# Nanobody design against ClpS

The target is the ATP-dependent Clp protease adapter protein ClpS from Umboniibacter: MSDELIHFDGSTATLADKPALKKPPMYQVVMHNDDYTPMDFVVDVLMQIFFLDEAAATSVMMAVHQKGKGVAGIYPKDIAETKTMIVNQVAQEHEHPLKCDCEALPDDE

The starting nanobody, numbered sequentially like the target, is: QVQLVESGGGLVQAGGSLRLSCAASGFTSPIIWDAWYRQAPGKEREWVAAILTSSGSTKYADSVKGRFTISRDNAKNTVYLQMNSLKPEDTAVYYCYVLSKGDYWGQGTQVTVSA

Co-folded model of the target and the binder:
Amino acid sequence: MSDELIHFDGSTATLADKPALKKPPMYQVVMHNDDYTPMDFVVDVLMQIFFLDEAAATSVMMAVHQKGKGVAGIYPKDIAETKTMIVNQVAQEHEHPLKCDCEALPDDE
Amino acid sequence: QVQLVESGGGLVQAGGSLRLSCAASGFTSPIIWDAWYRQAPGKEREWVAAILTSSGSTKYADSVKGRFTISRDNAKNTVYLQMNSLKPEDTAVYYCYVLSKGDYWGQGTQVTVSA
Repeated sequence: MSDELIHFDGSTATLADKPALKKPPMYQVVMHNDDYTPMDFVVDVLMQIFFLDEAAATSVMMAVHQKGKGVAGIYPKDIAETKTMIVNQVAQEHEHPLKCDCEALPDDE
Repeated sequence: QVQLVESGGGLVQAGGSLRLSCAASGFTSPIIWDAWYRQAPGKEREWVAAILTSSGSTKYADSVKGRFTISRDNAKNTVYLQMNSLKPEDTAVYYCYVLSKGDYWGQGTQVTVSA
């Protein structure tokens, strides 16, 4: 019974000075539709930058096309901002107007 | 397997220069995008500079534009950050970031700029 559970010796472990148990604020990366970016480019971006498999990437691409926007992923702030910058830079280099932005999810405590 | 080894940090006086390196090894998929981030004590990690591997295109945070230069040696899979005209507010732990098939972060290297 070492550990775990509960006390002791170590157990409570609580470390008020260890805020690792607190969830960081989360951000969603939102991809926006345009009339010019090829659909296969959008799928490639979703697979390579957001690590979606082809089926999931196609579903998000279709949501972007049909609904005007789609959520590519949800991450802590620094990663969400990173993914946004990568998409926008890669799209710009391929001369596509594709854009992402990111927005905080509500803190529901 | 995958390793990111940062080096080049240290203590330097204001106005001085340092060059950071991040050597990447063990990647089985192409590296797409490299960046440097930094984190000062008590602050959130912030992006500093980035380079797109395919074209060499670079971008910089406004706070470092004109002073810092990111570059990449594709043959060595190594990304560099040349930091000139350093200021005390540049003091931070600097982290290398690599996008490949995954998000990869280095362990960080300390840069301390004294007045």

All structures and binding outcomes here are computed predictions, and none comes from an experiment.

## The CDR loops and the helical face

Round 1 makes the CDR3 change Y97D, and predicted affinity is far lower. The tyrosine rests against target T82, whereas the aspartate variant cannot be placed reliably on ClpS. Trading a broad ring for a short, charged group probably costs packing and puts a charge where water cannot easily reach it.

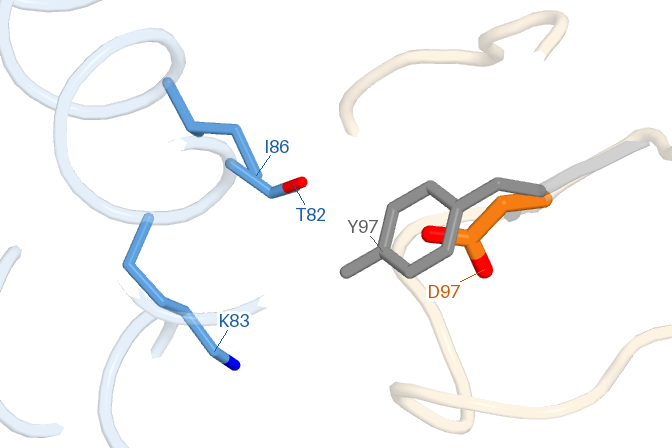
Y97D overlaid on the earlier pose near target T82, K83 and I86, with the old side chain gray, the new one orange and target residues blue. These views use one predicted model apiece and draw its polar contacts as dashes; a bond that most other predictions lack is treated as absent in the text.

Round 2 combines W33F in CDR1, S55N in CDR2, and L99W and D103L in CDR3, which are predicted to impair binding severely. No dependable pose emerges. In the starting design, W33 covers target T82, M85 and I86 and hydrogen-bonds to Q89, while S55 bonds to target E93. L99 lies against target I49, F51 and I86, and D103 forms a salt bridge with target K83. Any of these disturbances could be responsible.

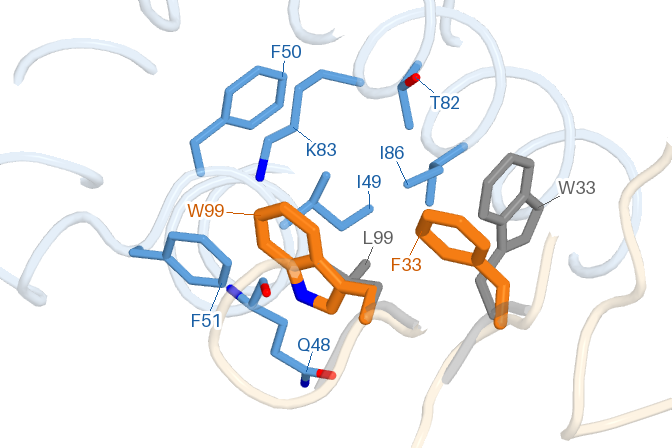
L99W and W33F overlaid on the earlier pose near target I49, F51, T82 and I86.

Round 3 pairs S29F in CDR1 with K101Y in CDR3, and the modelled interaction gets stronger. K101 only grazes target F51, but the tyrosine settles against target M47 and Q48. Framework R45 also gains a salt bridge to target D78. Position 29 makes no lasting contact either way, so the tyrosine's added surface is the likelier cause, though it is not tested alone. Both changes enter the current lead.

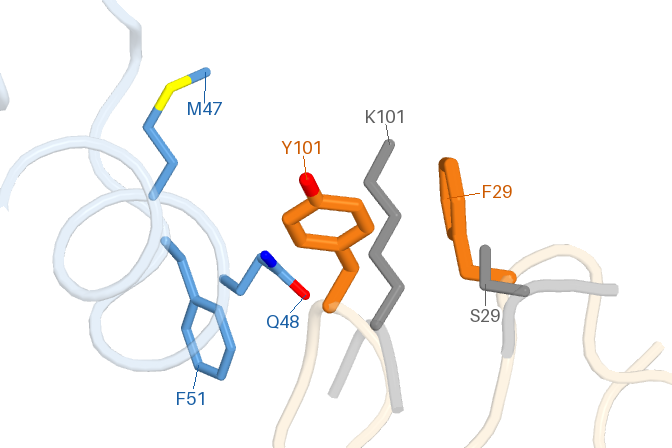
K101Y and S29F, with target M47, Q48 and F51.

In round 4, the CDR2 change A50N is predicted to boost binding. Alanine hardly reaches target Q89, while asparagine hydrogen-bonds to it. Both side chains end in amides that can donate and accept hydrogen bonds, which plausibly explains the gain. N50 joins the current lead.

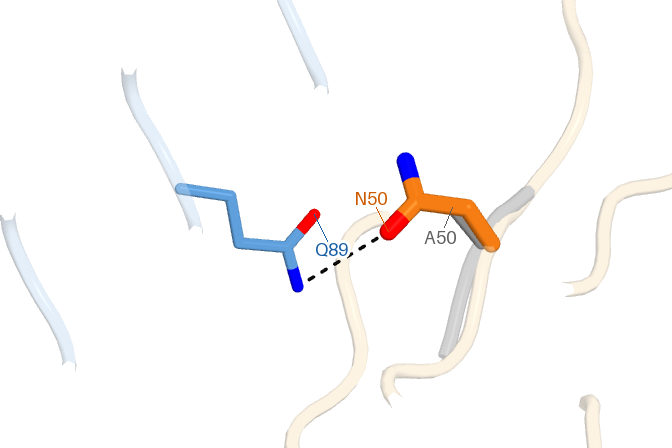
A50N beside target Q89.

Round 5 tries G102F in CDR3, and the design ranks much lower. Like glycine, the ring merely brushes target F51. Over in CDR2, S55 loses its packing against target E93, and S57 its backbone hydrogen bond with target Q89. The added bulk may disturb how the whole nanobody sits.

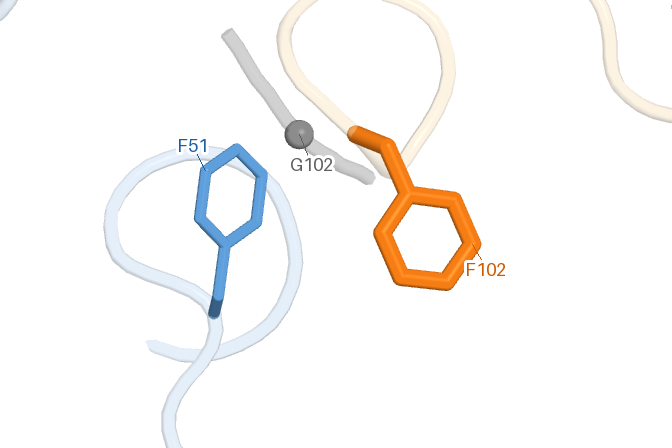
G102F beside target F51.

## CDR1 and CDR2 around Q48, I86 and Q89

Round 6 brings I32L, W33Y, L52I and Y101R, and the modelled interaction gets much weaker. The pose shifts, loosening position 32 from target Q48, position 33 from target M85 and Q89, and position 52 from target E93. R101 gives up the tyrosine's contact with target Q48, and L99 leaves target I49. Framework Y37 gains contacts with target D78, apparently too little to compensate.

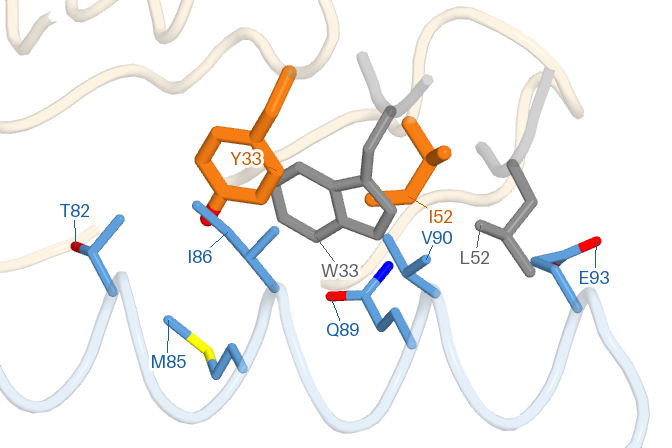
W33Y and L52I, with target T82, M85, I86, Q89 and E93.

With I32F, L52Y, S57G and D103N in round 7, predicted affinity is far lower. The variant has no trustworthy pose. Larger rings replace side chains fitted against target Q48, Q89 and E93, glycine may loosen CDR2, and asparagine lacks the charge that pairs with target K83. These effects cannot be separated.

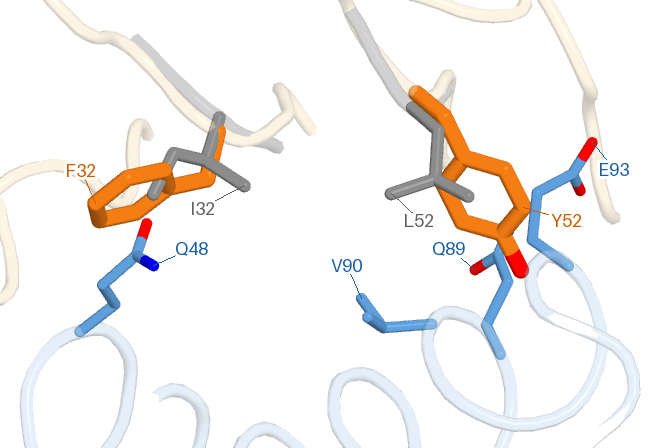
L52Y and I32F overlaid on the earlier pose near target Q48, Q89 and E93.

Round 8 couples W33F with N50P and is predicted to diminish binding sharply. F33 keeps target T82 and I86 but loses M85, and P50 touches that methionine instead. Neither new side chain can hydrogen-bond to target Q89 as the old ones do. I32 also leaves target Q48, while L52 and S55 stop packing against target E93.

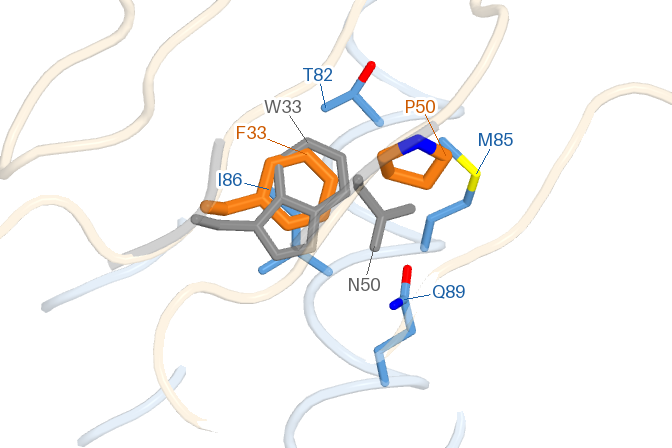
W33F and N50P, with target T82, M85, I86 and Q89.

Round 9 tests W33F with the CDR2 change T53V, and predicted affinity is essentially unchanged. F33 retains only target I86, S57 loses its backbone bond with target Q89, and position 53 stays off the interface. Tryptophan therefore seems dispensable here, which suggests that round 8 suffers from N50P or from the pairing. The current lead stays as it is.

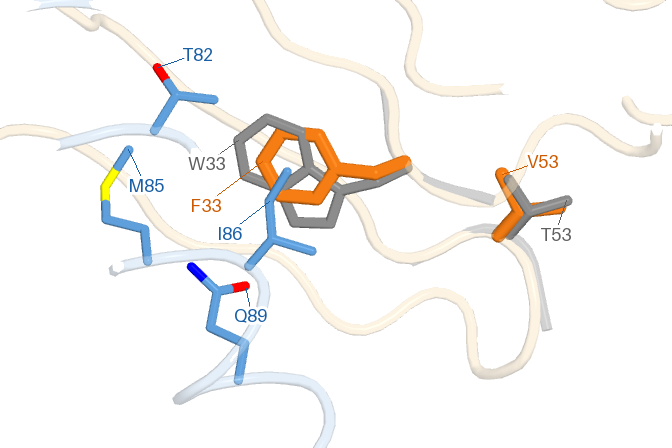
W33F and T53V, with target T82, M85, I86 and Q89.

## CDR3 near F51 and K83

G102P, in round 10, ranks far lower. Both P102 and Y101 now press against target F51, but I32, S55 and S57 lose contacts with target Q48, E93 and Q89, respectively. Proline restricts the backbone, so the local packing may come at the expense of the wider fit.

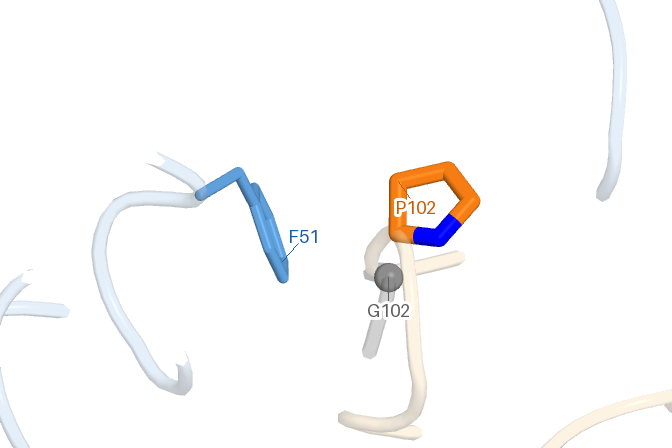
G102P beside target F51.

Round 11 combines L99Q and G102V, which are predicted to impair binding heavily. The complex cannot be modelled with confidence. A polar amide replaces the leucine that meets target I49, F51 and I86, and a branched residue replaces glycine. The earlier results at position 102 make valine a suspect, without clearing glutamine.

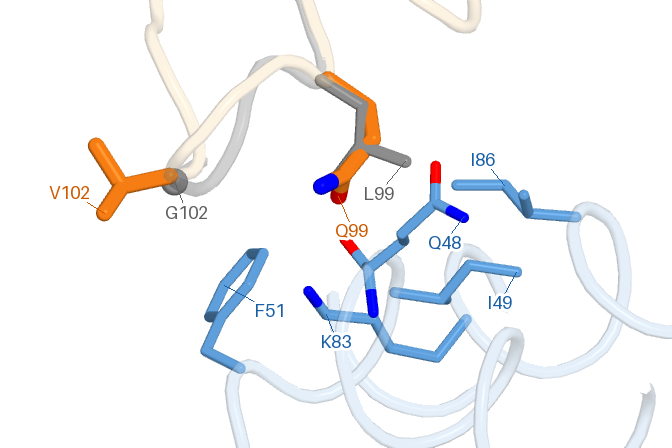
L99Q and G102V overlaid on the earlier pose near target I49, F51 and I86.

In round 12, L52F, Y101N, G102W and D103E make the modelled interaction far weaker. Again there is no reliable pose. The variant alters contacts with target Q89, E93 and Q48 and removes the glycine. Glutamate keeps the negative charge that suits target K83, but its own effect is hidden among the others.

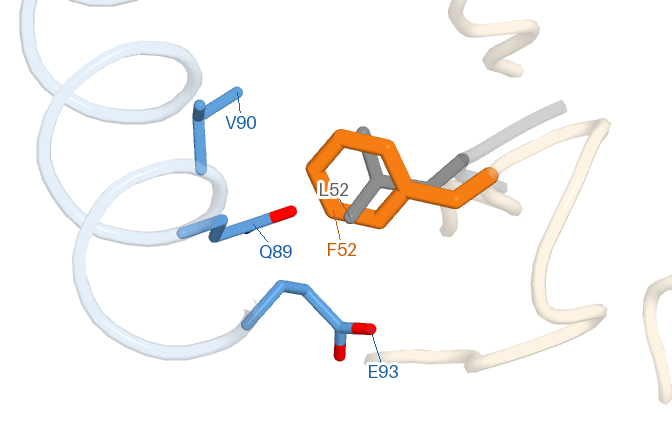
L52F beside target Q89, V90 and E93.

Round 13 makes I32H and Y101L, and predicted affinity is much lower. Both original residues lean on target Q48, and replacing them leaves the placement uncertain. Histidine is more polar than isoleucine and leucine is smaller than tyrosine, so either could spoil that shared contact.

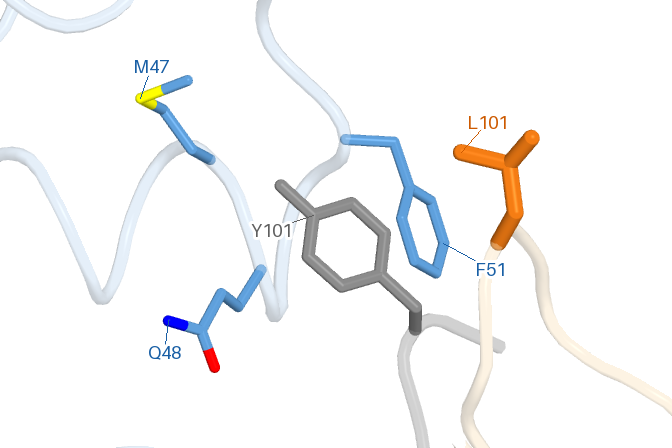
Y101L beside target M47, Q48 and F51.

Round 14 changes only D103Q and is predicted to diminish binding greatly. Aspartate sits against target F51 and forms the salt bridge to K83, whereas glutamine yields no convincing pose. The lost charge is the likeliest reason, although the extra length could also matter.

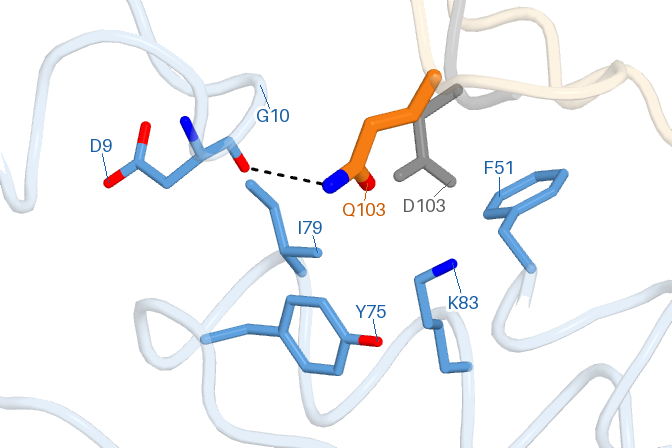
D103Q, with target F51, Y75, I79 and K83.

## Contacts from I49 to E93

Round 15 pairs S57D with Y97V, and the design ranks far lower. Position 57 goes from a backbone hydrogen bond with target Q89 to a glancing contact, and its new charge may be repelled by target E93. Valine does not reach target T82 and I86 as the tyrosine does, and I32 loses target Q48. Either change could be responsible.

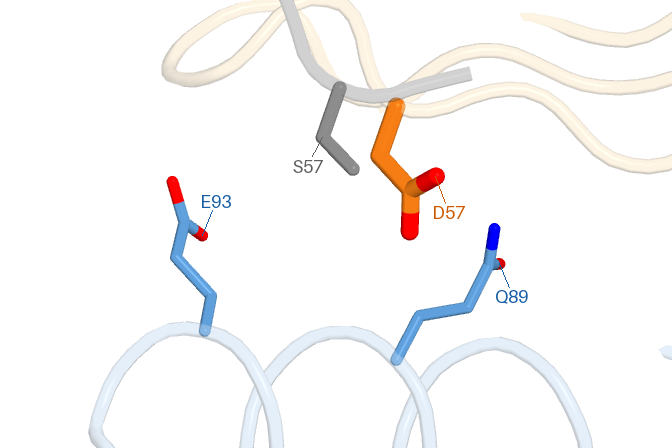
S57D beside target Q89 and E93.

With G102D in round 16, the modelled interaction gets weaker, though less drastically than with phenylalanine or proline. Aspartate only skims target F51, while the R45 salt bridge to target D78 and the S57 backbone bond with target Q89 disappear. Bulky, rigid and charged replacements all do worse, suggesting that CDR3 needs glycine's small size or backbone freedom.

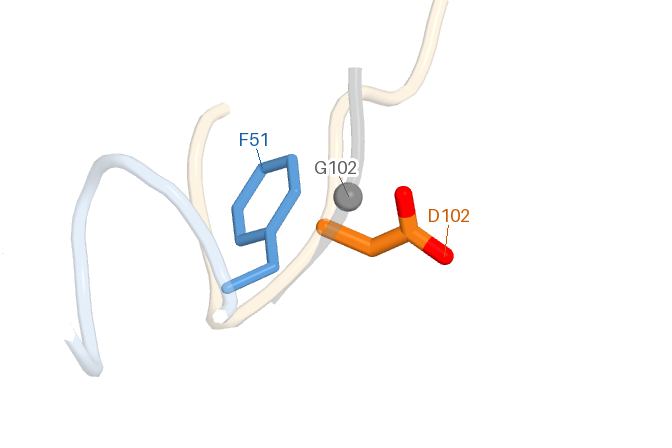
G102D beside target F51.

Round 17 combines W33F, N50P, Y97M and L99N, and is predicted to improve binding. The pose shifts, bringing F33 against target K83 and I86, and P50 from the old Q89 bond onto target I86. M97 gives up the tyrosine's contacts, and N99 trades hydrophobic packing for a hydrogen bond to the backbone of target I49. I32 gains target I49 and Y37 gains target D78 and I79, while CDR2 loses its packing against target E93 and its backbone bond with Q89.

Since W33F and N50P fare badly in round 8, the CDR3 changes may permit a seating that suits them. No single change can take the credit, and all four are kept.

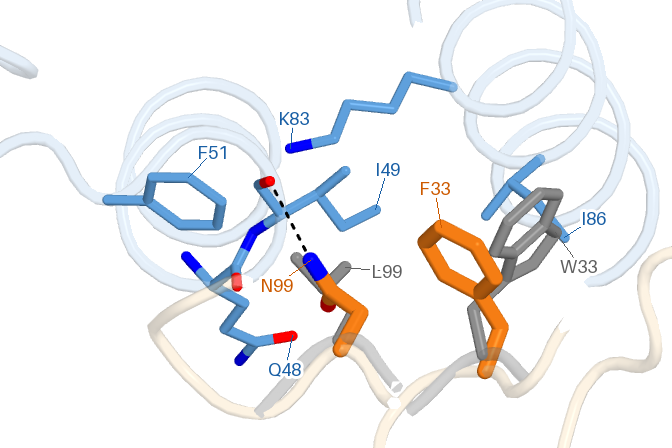
L99N and W33F near target I49, F51, K83 and I86, with the old binder overlaid on the new pose.

## What this ClpS surface favors

The round 17 design is the best overall and ranks far higher than the start, with a confidently predicted interface. It differs from the start by S29F, W33F, A50P, Y97M, L99N and K101Y: QVQLVESGGGLVQAGGSLRLSCAASGFTFPIIFDAWYRQAPGKEREWVAPILTSSGSTKYADSVKGRFTISRDNAKNTVYLQMNSLKPEDTAVYYCMVNSYGDYWGQGTQVTVSA

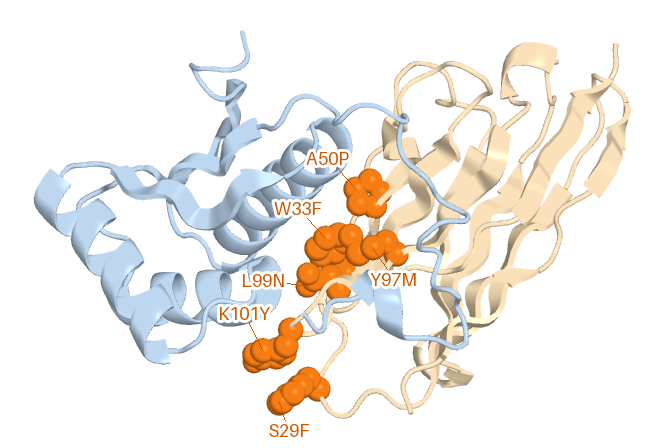
The whole final complex, with the target pale blue, the binder pale orange and side chains that differ from the start as orange spheres.

The predictions favor nonpolar cover for target I86, supplied here by binder F33, P50 and L52. Around target M47, Q48 and I49, they favor isoleucine at binder position 32 and tyrosine at 101. In CDR3, the clearest preferences are glycine at 102 and aspartate at 103, opposite target K83.

The framework also carries part of the modelled interface. Binder Y37, W47 and W105 cover the target helix from D78 to M85, and R45 pairs with target D78. At the helix's other end, the small polar binder residues S55 and S57 hydrogen-bond to target E93 and Q89.

The predictions argue against replacing binder G102, swapping D103 for a neutral residue or putting aspartate at 97. Positions 50 and 99 appear to depend on the pose. Asparagine at 50 and leucine at 99 work in the earlier arrangement, while proline and asparagine are favored only as part of the round 17 combination, so those changes are best carried as a set.